# An antibody against a DUF1330 protein

The target is a DUF1330 domain-containing protein, or possibly one domain of it.

Target sequence: MKGYWLILKAEVSDQEAQAKYNRLWRPIEERYEARINPTKVPPLLVEVRDAPHVIVVEFPSPEAAKACYEDSDYQEARRVALRAAPRELMILQGDLG

Starting antibody Fv: VH: EVQLQQSGAELVKPGASVKLSCTASGFTFSKVTMHWVKQRPEQGLEWIGRILLTIDRIKYDPKFQGKATITADTSSNSAYLQLSSLTSEDTAVYYCSRDYQFVPLVYWGQGTLVTVSA VL: DIQMTQSPSSLSASLGGKVTITCKASQDIQNFLAWYQHKPGKGPRLLIHYADTLLPGIPSRFSGSGSGRDYSFSISNLEPEDIATYYCLQSLKLYTFGGGTKLEIK

Predicted structure:
Amino acid sequence: MKGYWLILKAEVSDQEAQAKYNRLWRPIEERYEARINPTKVPPLLVEVRDAPHVIVVEFPSPEAAKACYEDSDYQEARRVALRAAPRELMILQGDLG
Amino acid sequence: EVQLQQSGAELVKPGASVKLSCTASGFTFSKVTMHWVKQRPEQGLEWIGRILLTIDRIKYDPKFQGKATITADTSSNSAYLQLSSLTSEDTAVYYCSRDYQFVPLVYWGQGTLVTVSA
Amino acid sequence: DIQMTQSPSSLSASLGGKVTITCKASQDIQNFLAWYQHKPGKGPRLLIHYADTLLPGIPSRFSGSGSGRDYSFSISNLEPEDIATYYCLQSLKLYTFGGGTKLEIK
């Protein structure tokens, strides 16, 4: 039904790269109707290694979540995001309620 | 070279429907966002909606919900706008447009005039 | 819904002069604002995106500025080919055009 990205992200070390990523992301967000952190409650981090930030991105479908990641514009934005901070990104399939 | 070629002018009666086409060349059609825009005489531009062809996902301006239907056919590299239950308010030039990279509505067709006349 | 208020609705200026057009958004649109030129019989032409960035091939006598809710577009050294209607477009949430500005040169 819905699709999701789960992102485990380190602290930002390049603020200019982060700002550029945020700008590039916005038209992609509109294109795929993505919702960043659709819950309003921060996650309780119990066991983490080097990812103090958890980001959930909700998409209208699993197909939209996959298509967004494969989008050539997103791949360009992704290279900028990786300059800002290391991260692990997982595409979750299924409904998180 | 990117080109968007739109179908010819339409003269139609109130209450009828019309289907306009926009045929693309010079790019990979299945991976773009296509938009439709209305321009009434002596009035400005109005965004109607768009289709994201990668996943066939359509979004409309609420004012055009029920009036407009956007479709596409990747085998003919064409996007379509169907307008139903036509009234004089639907007399306008209709444009198709596509995004380029991070920038929306970059390339435009030449427009199709629809005239609704009793 | 984001509304766009464009001013003025029409404008008359002399060749070689300068004109300025404004758009005000109903909320902060974070520089997701574009400017288009529209001539009869043709599709609109994108001039500026992201408030101030000229597209390749657009003369530098066109300029854009602004932030937040308030944006401006200027044409300096007006030429006869600048006779057109100009529109702003916000693209932060869906897409909304301003009401347009008809430019005439006297």

The site is mostly helical, spanning target residues Arg23 to Glu33 and parts of Pro60 to Ala77. Numbering is sequential along each chain, not by antibody convention. All structures and outcomes here are computed predictions, not measurements. Each trial is compared with the parent sequence, the best design so far.

## Around target Arg23 to Glu33

Heavy-chain Thr33 grazes target Arg31, and light-chain Leu94 makes a backbone hydrogen bond to target Glu30. What follows from heavy-chain Thr33Trp + light-chain Leu94Arg? The modelled interface deteriorates sharply, leaving no reliable pose. Either larger side chain may crowd the site.

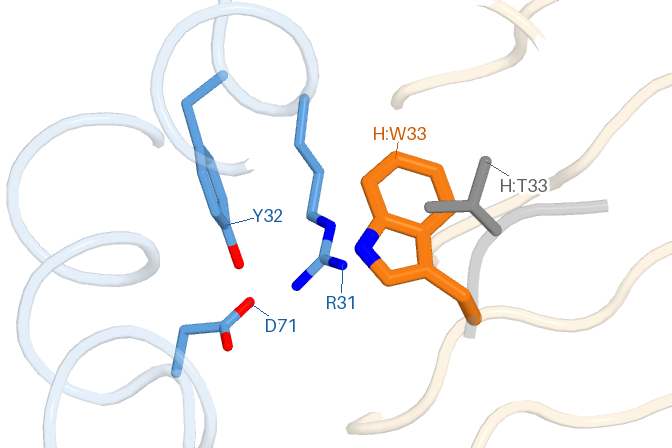
Heavy-chain Thr33Trp near target Arg31, Tyr32 and Asp71, with the old side chain gray, the new orange and the target blue. In every panel, a dashed line is a polar contact in that particular model; the text goes by what most predictions agree on, which may be fewer bonds.

How does light-chain Phe32Leu + Tyr50His fare, when Phe32 rests against target Arg26 and Pro27, and Tyr50 against target Arg23? Predicted affinity decreases steeply. No dependable pose emerges; perhaps the smaller pair covers this helix poorly.

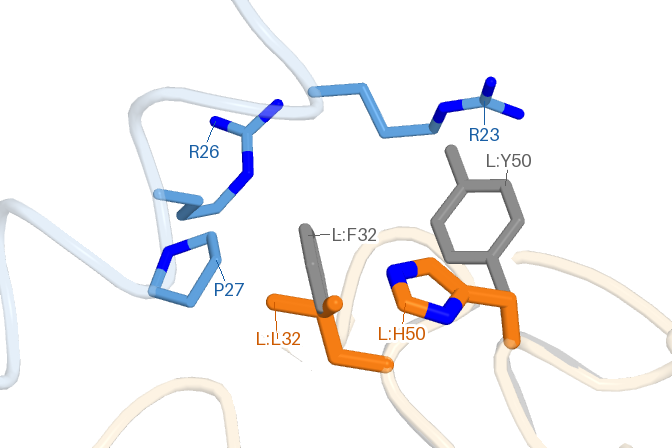
Light-chain Phe32Leu + Tyr50His, overlaid on the parent pose, with target Arg23, Arg26 and Pro27.

Heavy-chain Arg50 hydrogen-bonds to the target backbone at Glu30 and Arg31 and forms a salt bridge with Glu33. Heavy-chain Phe102 contacts target Leu24, Pro27, Ile28, Asp73 and Glu76. What about heavy-chain Arg50Tyr + Phe102Leu? The pair is predicted to be tolerated, without gain. Tyr50 only brushes Arg31, while Leu102 keeps Leu24, Ile28 and Asp73. New hydrogen bonds, including one from its backbone to Asp73, may offset the losses.

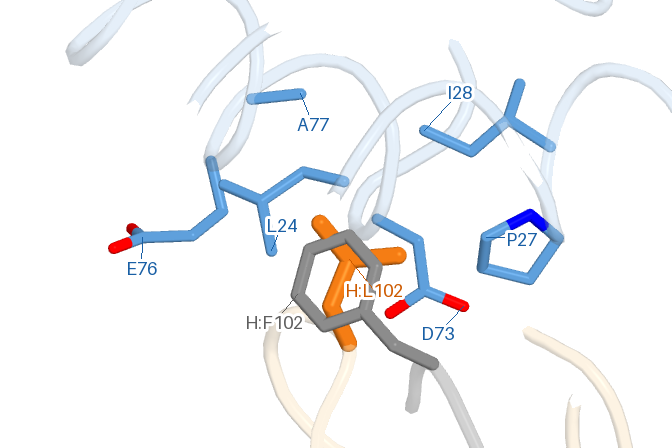
Heavy-chain Phe102Leu among target Leu24, Pro27, Ile28, Asp73 and Glu76.

And heavy-chain Arg50Met + light-chain Phe32Val, replacing the partners of target Glu30, Arg31 and Glu33 and of target Arg26 and Pro27? This is predicted to be severely damaging, with no trustworthy pose. Arg50 was dispensable in the previous pair, so some suspicion falls on the short valine.

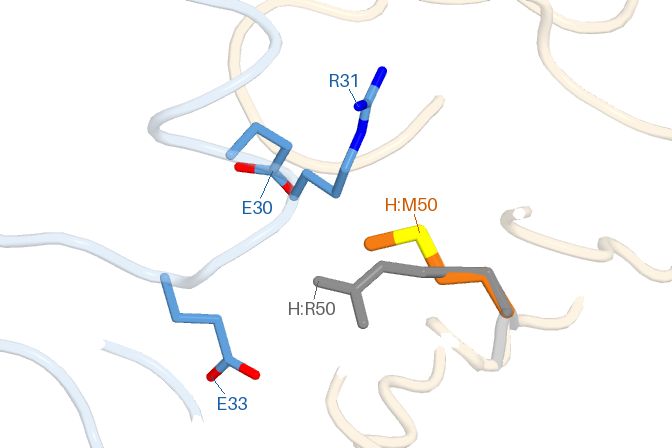
Heavy-chain Arg50Met, overlaid on the parent pose, with target Glu30, Arg31 and Glu33.

## CDR-H3 and the light-chain loops

Heavy-chain Gln101 makes a backbone hydrogen bond to target Arg31. What does Gln101Arg do? Predicted affinity increases greatly. Arg101 keeps that bond and adds a salt bridge to target Glu76, although heavy-chain Arg50 loses its bridge to Glu33. A long, positive side chain probably suits this acidic patch. The variant becomes the parent sequence.

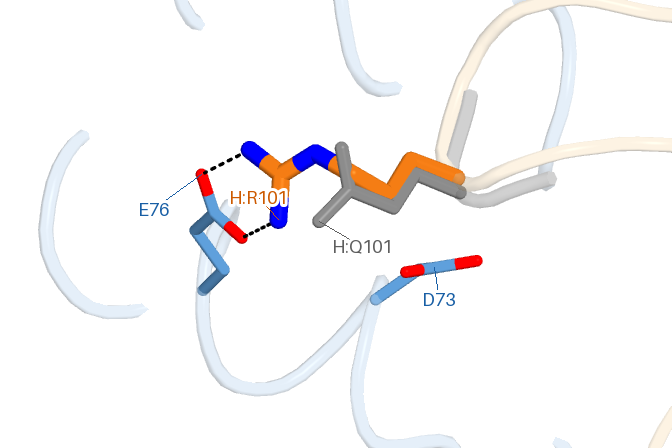
Heavy-chain Gln101Arg with target Asp73 and Glu76.

Light-chain Phe32 now touches target Arg23 as well as Arg26 and Pro27, and light-chain Tyr50 still meets Arg23. Where does Phe32Met + Tyr50Thr lead? The modelled interface deteriorates greatly. Met32 retains Arg26 and Pro27, but Thr50 has no lasting contact. Neither now holds Arg23, a plausible cause.

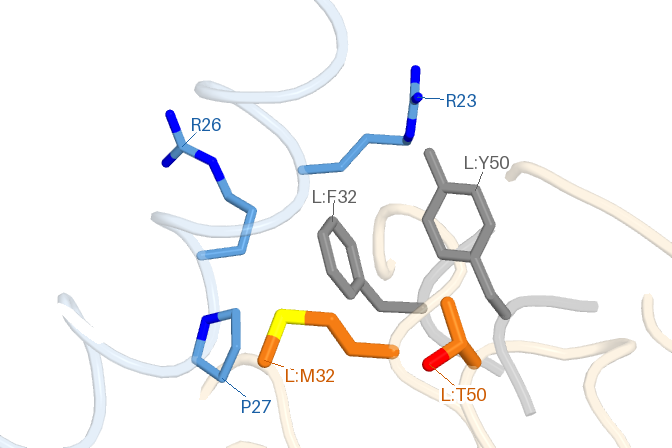
Light-chain Phe32Met + Tyr50Thr with target Arg23, Arg26 and Pro27.

## CDR-H2 and target Arg31 to Ala67

Heavy-chain Ile55 lies against target Glu63 and Ala64, while heavy-chain Arg57 touches target Pro60 and pairs with Glu33. What comes of Ile55Lys + Arg57Met? A large decrease in predicted affinity. The pose moves: Lys55 just reaches Ala67, and Met57 meets Tyr32, Glu33 and Ala64 without a salt bridge. Losing isoleucine's compact fit may be responsible, though the pair cannot be separated.

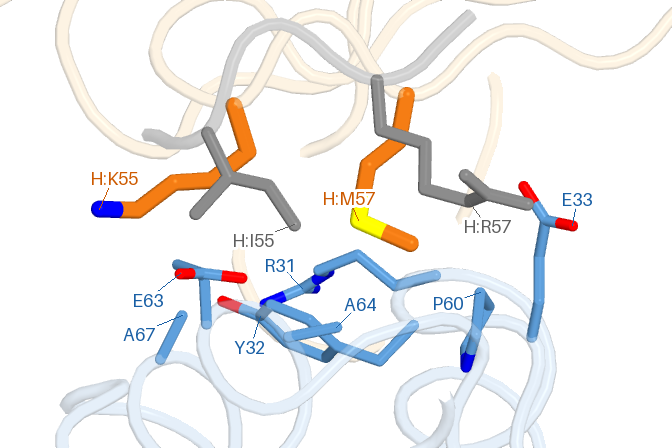
Heavy-chain Ile55Lys + Arg57Met with target Tyr32, Glu33, Pro60, Glu63, Ala64 and Ala67.

What of heavy-chain Leu52Tyr + light-chain Thr53Ile, where the leucine contacts target Arg31 and Tyr32 and the threonine skims target Arg23? The pair is predicted to be highly damaging. With no credible pose, contacts cannot explain why.

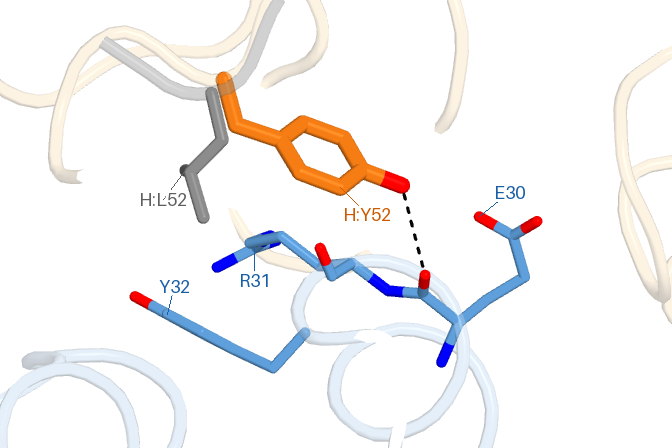
Heavy-chain Leu52Tyr with target Glu30, Arg31 and Tyr32.

How about heavy-chain Leu52Gly + Arg57Leu, given Leu52's contacts with target Arg31 and Tyr32, and Arg57's with Glu33 and Pro60? Predicted affinity is essentially unchanged. Gly52 loses contact, but Leu57 and heavy-chain Ile55 both reach Tyr32, and heavy-chain Arg50 regains its bridge to Glu33. Neighbours appear to compensate.

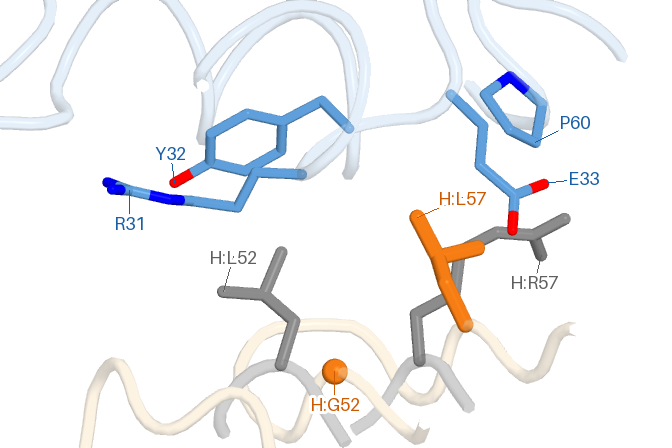
Heavy-chain Leu52Gly + Arg57Leu with target Arg31, Tyr32, Glu33 and Pro60.

What happens with heavy-chain Ile55Phe alone, at the contact with target Glu63 and Ala64? The modelled interface deteriorates drastically, and no convincing pose remains. As lysine also featured in a large loss, the spot probably suits a compact side chain.

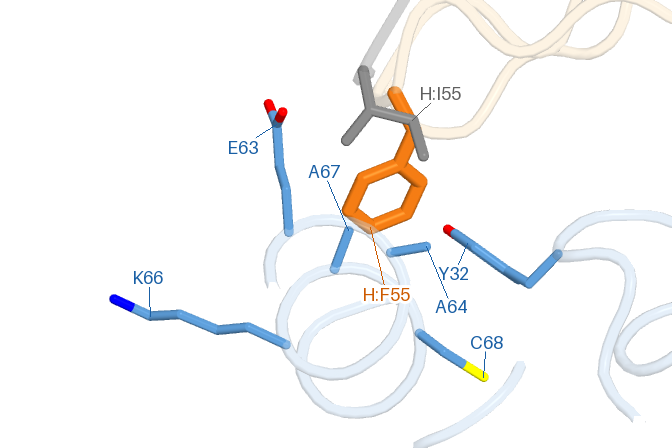
Heavy-chain Ile55Phe, overlaid on the parent pose, with target Tyr32, Glu63, Ala64 and Ala67.

## Between and along the target helices

Heavy-chain Phe102 sits among target Leu24, Pro27, Ile28, Asp73 and Glu76. How does Phe102Arg compare? It is predicted to be tolerated, but no better. Arg102 keeps the nonpolar contacts and forms salt bridges with both acids. Its hydrocarbon stem likely stands in for the ring, while the cost of shedding water may cancel the bridges' benefit.

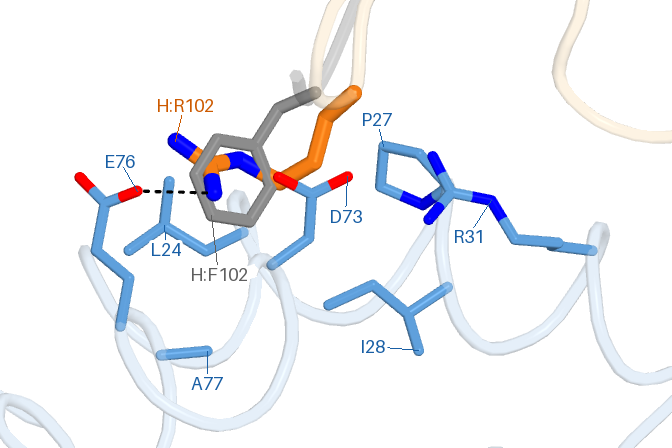
Heavy-chain Phe102Arg among target Leu24, Pro27, Ile28, Asp73 and Glu76.

Heavy-chain Leu52 meets target Arg31 and Tyr32, and light-chain Tyr50 meets target Arg23. What results from heavy-chain Leu52Phe + light-chain Tyr50Asp? The modelled interface holds about level. Phe52 keeps both contacts, so ring size alone seems not to explain the Leu52Tyr trial. Asp50 forms a salt bridge with Arg23, suggesting that charge can substitute for aromatic contact.

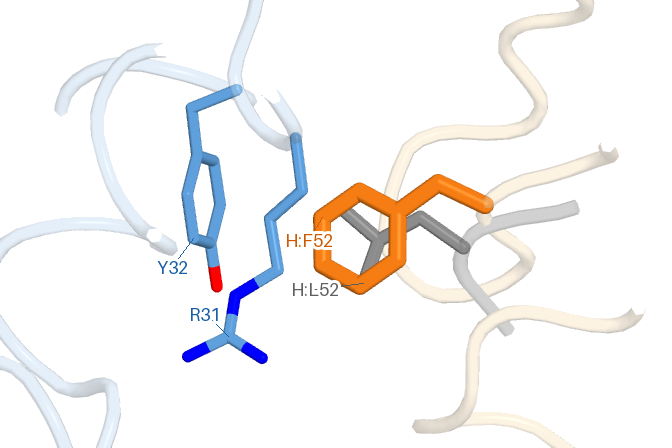
Heavy-chain Leu52Phe with target Arg31 and Tyr32.

Consider heavy-chain Arg57, beside target Glu33 and Pro60, and light-chain Phe32, against target Arg23, Arg26 and Pro27: what does Arg57Lys + Phe32Gln bring? Predicted affinity decreases. Lys57 keeps only the Glu33 salt bridge and Gln32 only Arg26. Light-chain Gln30 gains a hydrogen bond to Arg26, apparently too little to offset the lost packing.

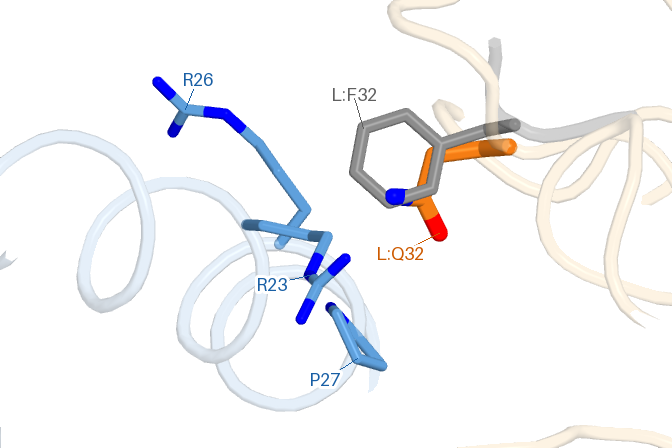
Light-chain Phe32Gln with target Arg23, Arg26 and Pro27.

Heavy-chain Leu53 has no persistent target contact, unlike light-chain Phe32 with its hold on Arg23, Arg26 and Pro27. What about heavy-chain Leu53Val + light-chain Phe32Tyr? The modelled interface improves. Val53 also stays clear, while Tyr32 gives up Pro27, keeps both arginines and hydrogen-bonds to the Arg23 backbone. The added hydroxyl is a plausible but unisolated cause. Both replacements enter the parent sequence.

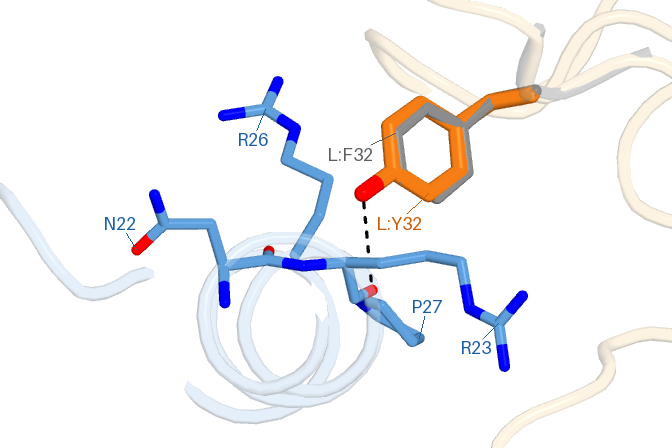
Light-chain Phe32Tyr with target Asn22, Arg23, Arg26 and Pro27.

Heavy-chain Asp99 makes no regular target contact, and light-chain Tyr32 engages target Arg23 and Arg26. How does heavy-chain Asp99Trp + light-chain Tyr32Gln turn out? It is predicted to be advantageous, and both are kept. Trp99 lies against target Pro27 and Arg31 and hydrogen-bonds to Asp73. Gln32 retains only Arg26, where light-chain Gln30 gains a hydrogen bond and light-chain Leu92 loses contact. Gln32 earlier accompanied a loss, so tryptophan covering the vacated Pro27 may make the difference, though it is never tested alone.

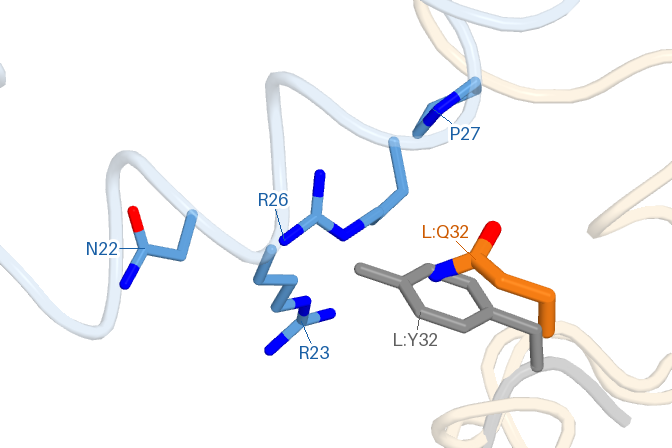
Light-chain Tyr32Gln with target Asn22, Arg23, Arg26 and Pro27.

## The whole interface

That variant is the best overall, with predicted affinity far above the start. It carries heavy-chain Leu53Val + Asp99Trp + Gln101Arg and light-chain Phe32Gln.

Its sequence: VH: EVQLQQSGAELVKPGASVKLSCTASGFTFSKVTMHWVKQRPEQGLEWIGRILVTIDRIKYDPKFQGKATITADTSSNSAYLQLSSLTSEDTAVYYCSRWYRFVPLVYWGQGTLVTVSA VL: DIQMTQSPSSLSASLGGKVTITCKASQDIQNQLAWYQHKPGKGPRLLIHYADTLLPGIPSRFSGSGSGRDYSFSISNLEPEDIATYYCLQSLKLYTFGGGTKLEIK

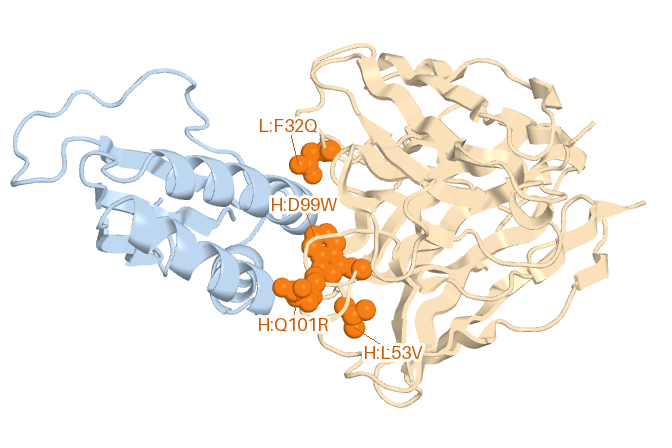
The final complex, target pale blue and antibody pale orange, with side chains that differ from the start as orange spheres.

The predictions favor a CDR-H3 that combines charge and packing. Arginine at heavy-chain 101, facing target Glu76, is the only isolated gain. Heavy-chain 102 suits a side chain with enough hydrocarbon to reach target Leu24 and Ile28, and tryptophan at 99 appears to link target Pro27, Arg31 and Asp73.

In CDR-H2, they favor compact isoleucine at 55 against target Ala64, and disfavor a bulky ring there. Basic heavy-chain residues at 50, 57 and 59 meet target Glu30 and Glu33, although 50, 52 and 57 each accept other side chains in some pairings.

On the light chain, they favor keeping target Arg23 engaged through tyrosine or aspartate at 50. Position 32 suits tyrosine, or glutamine alongside heavy-chain Trp99. Leucine, valine and methionine there appear only in pairs predicted to be very damaging, as do heavy-chain Trp33 and light-chain Arg94, so these are best avoided, even though individual blame is uncertain.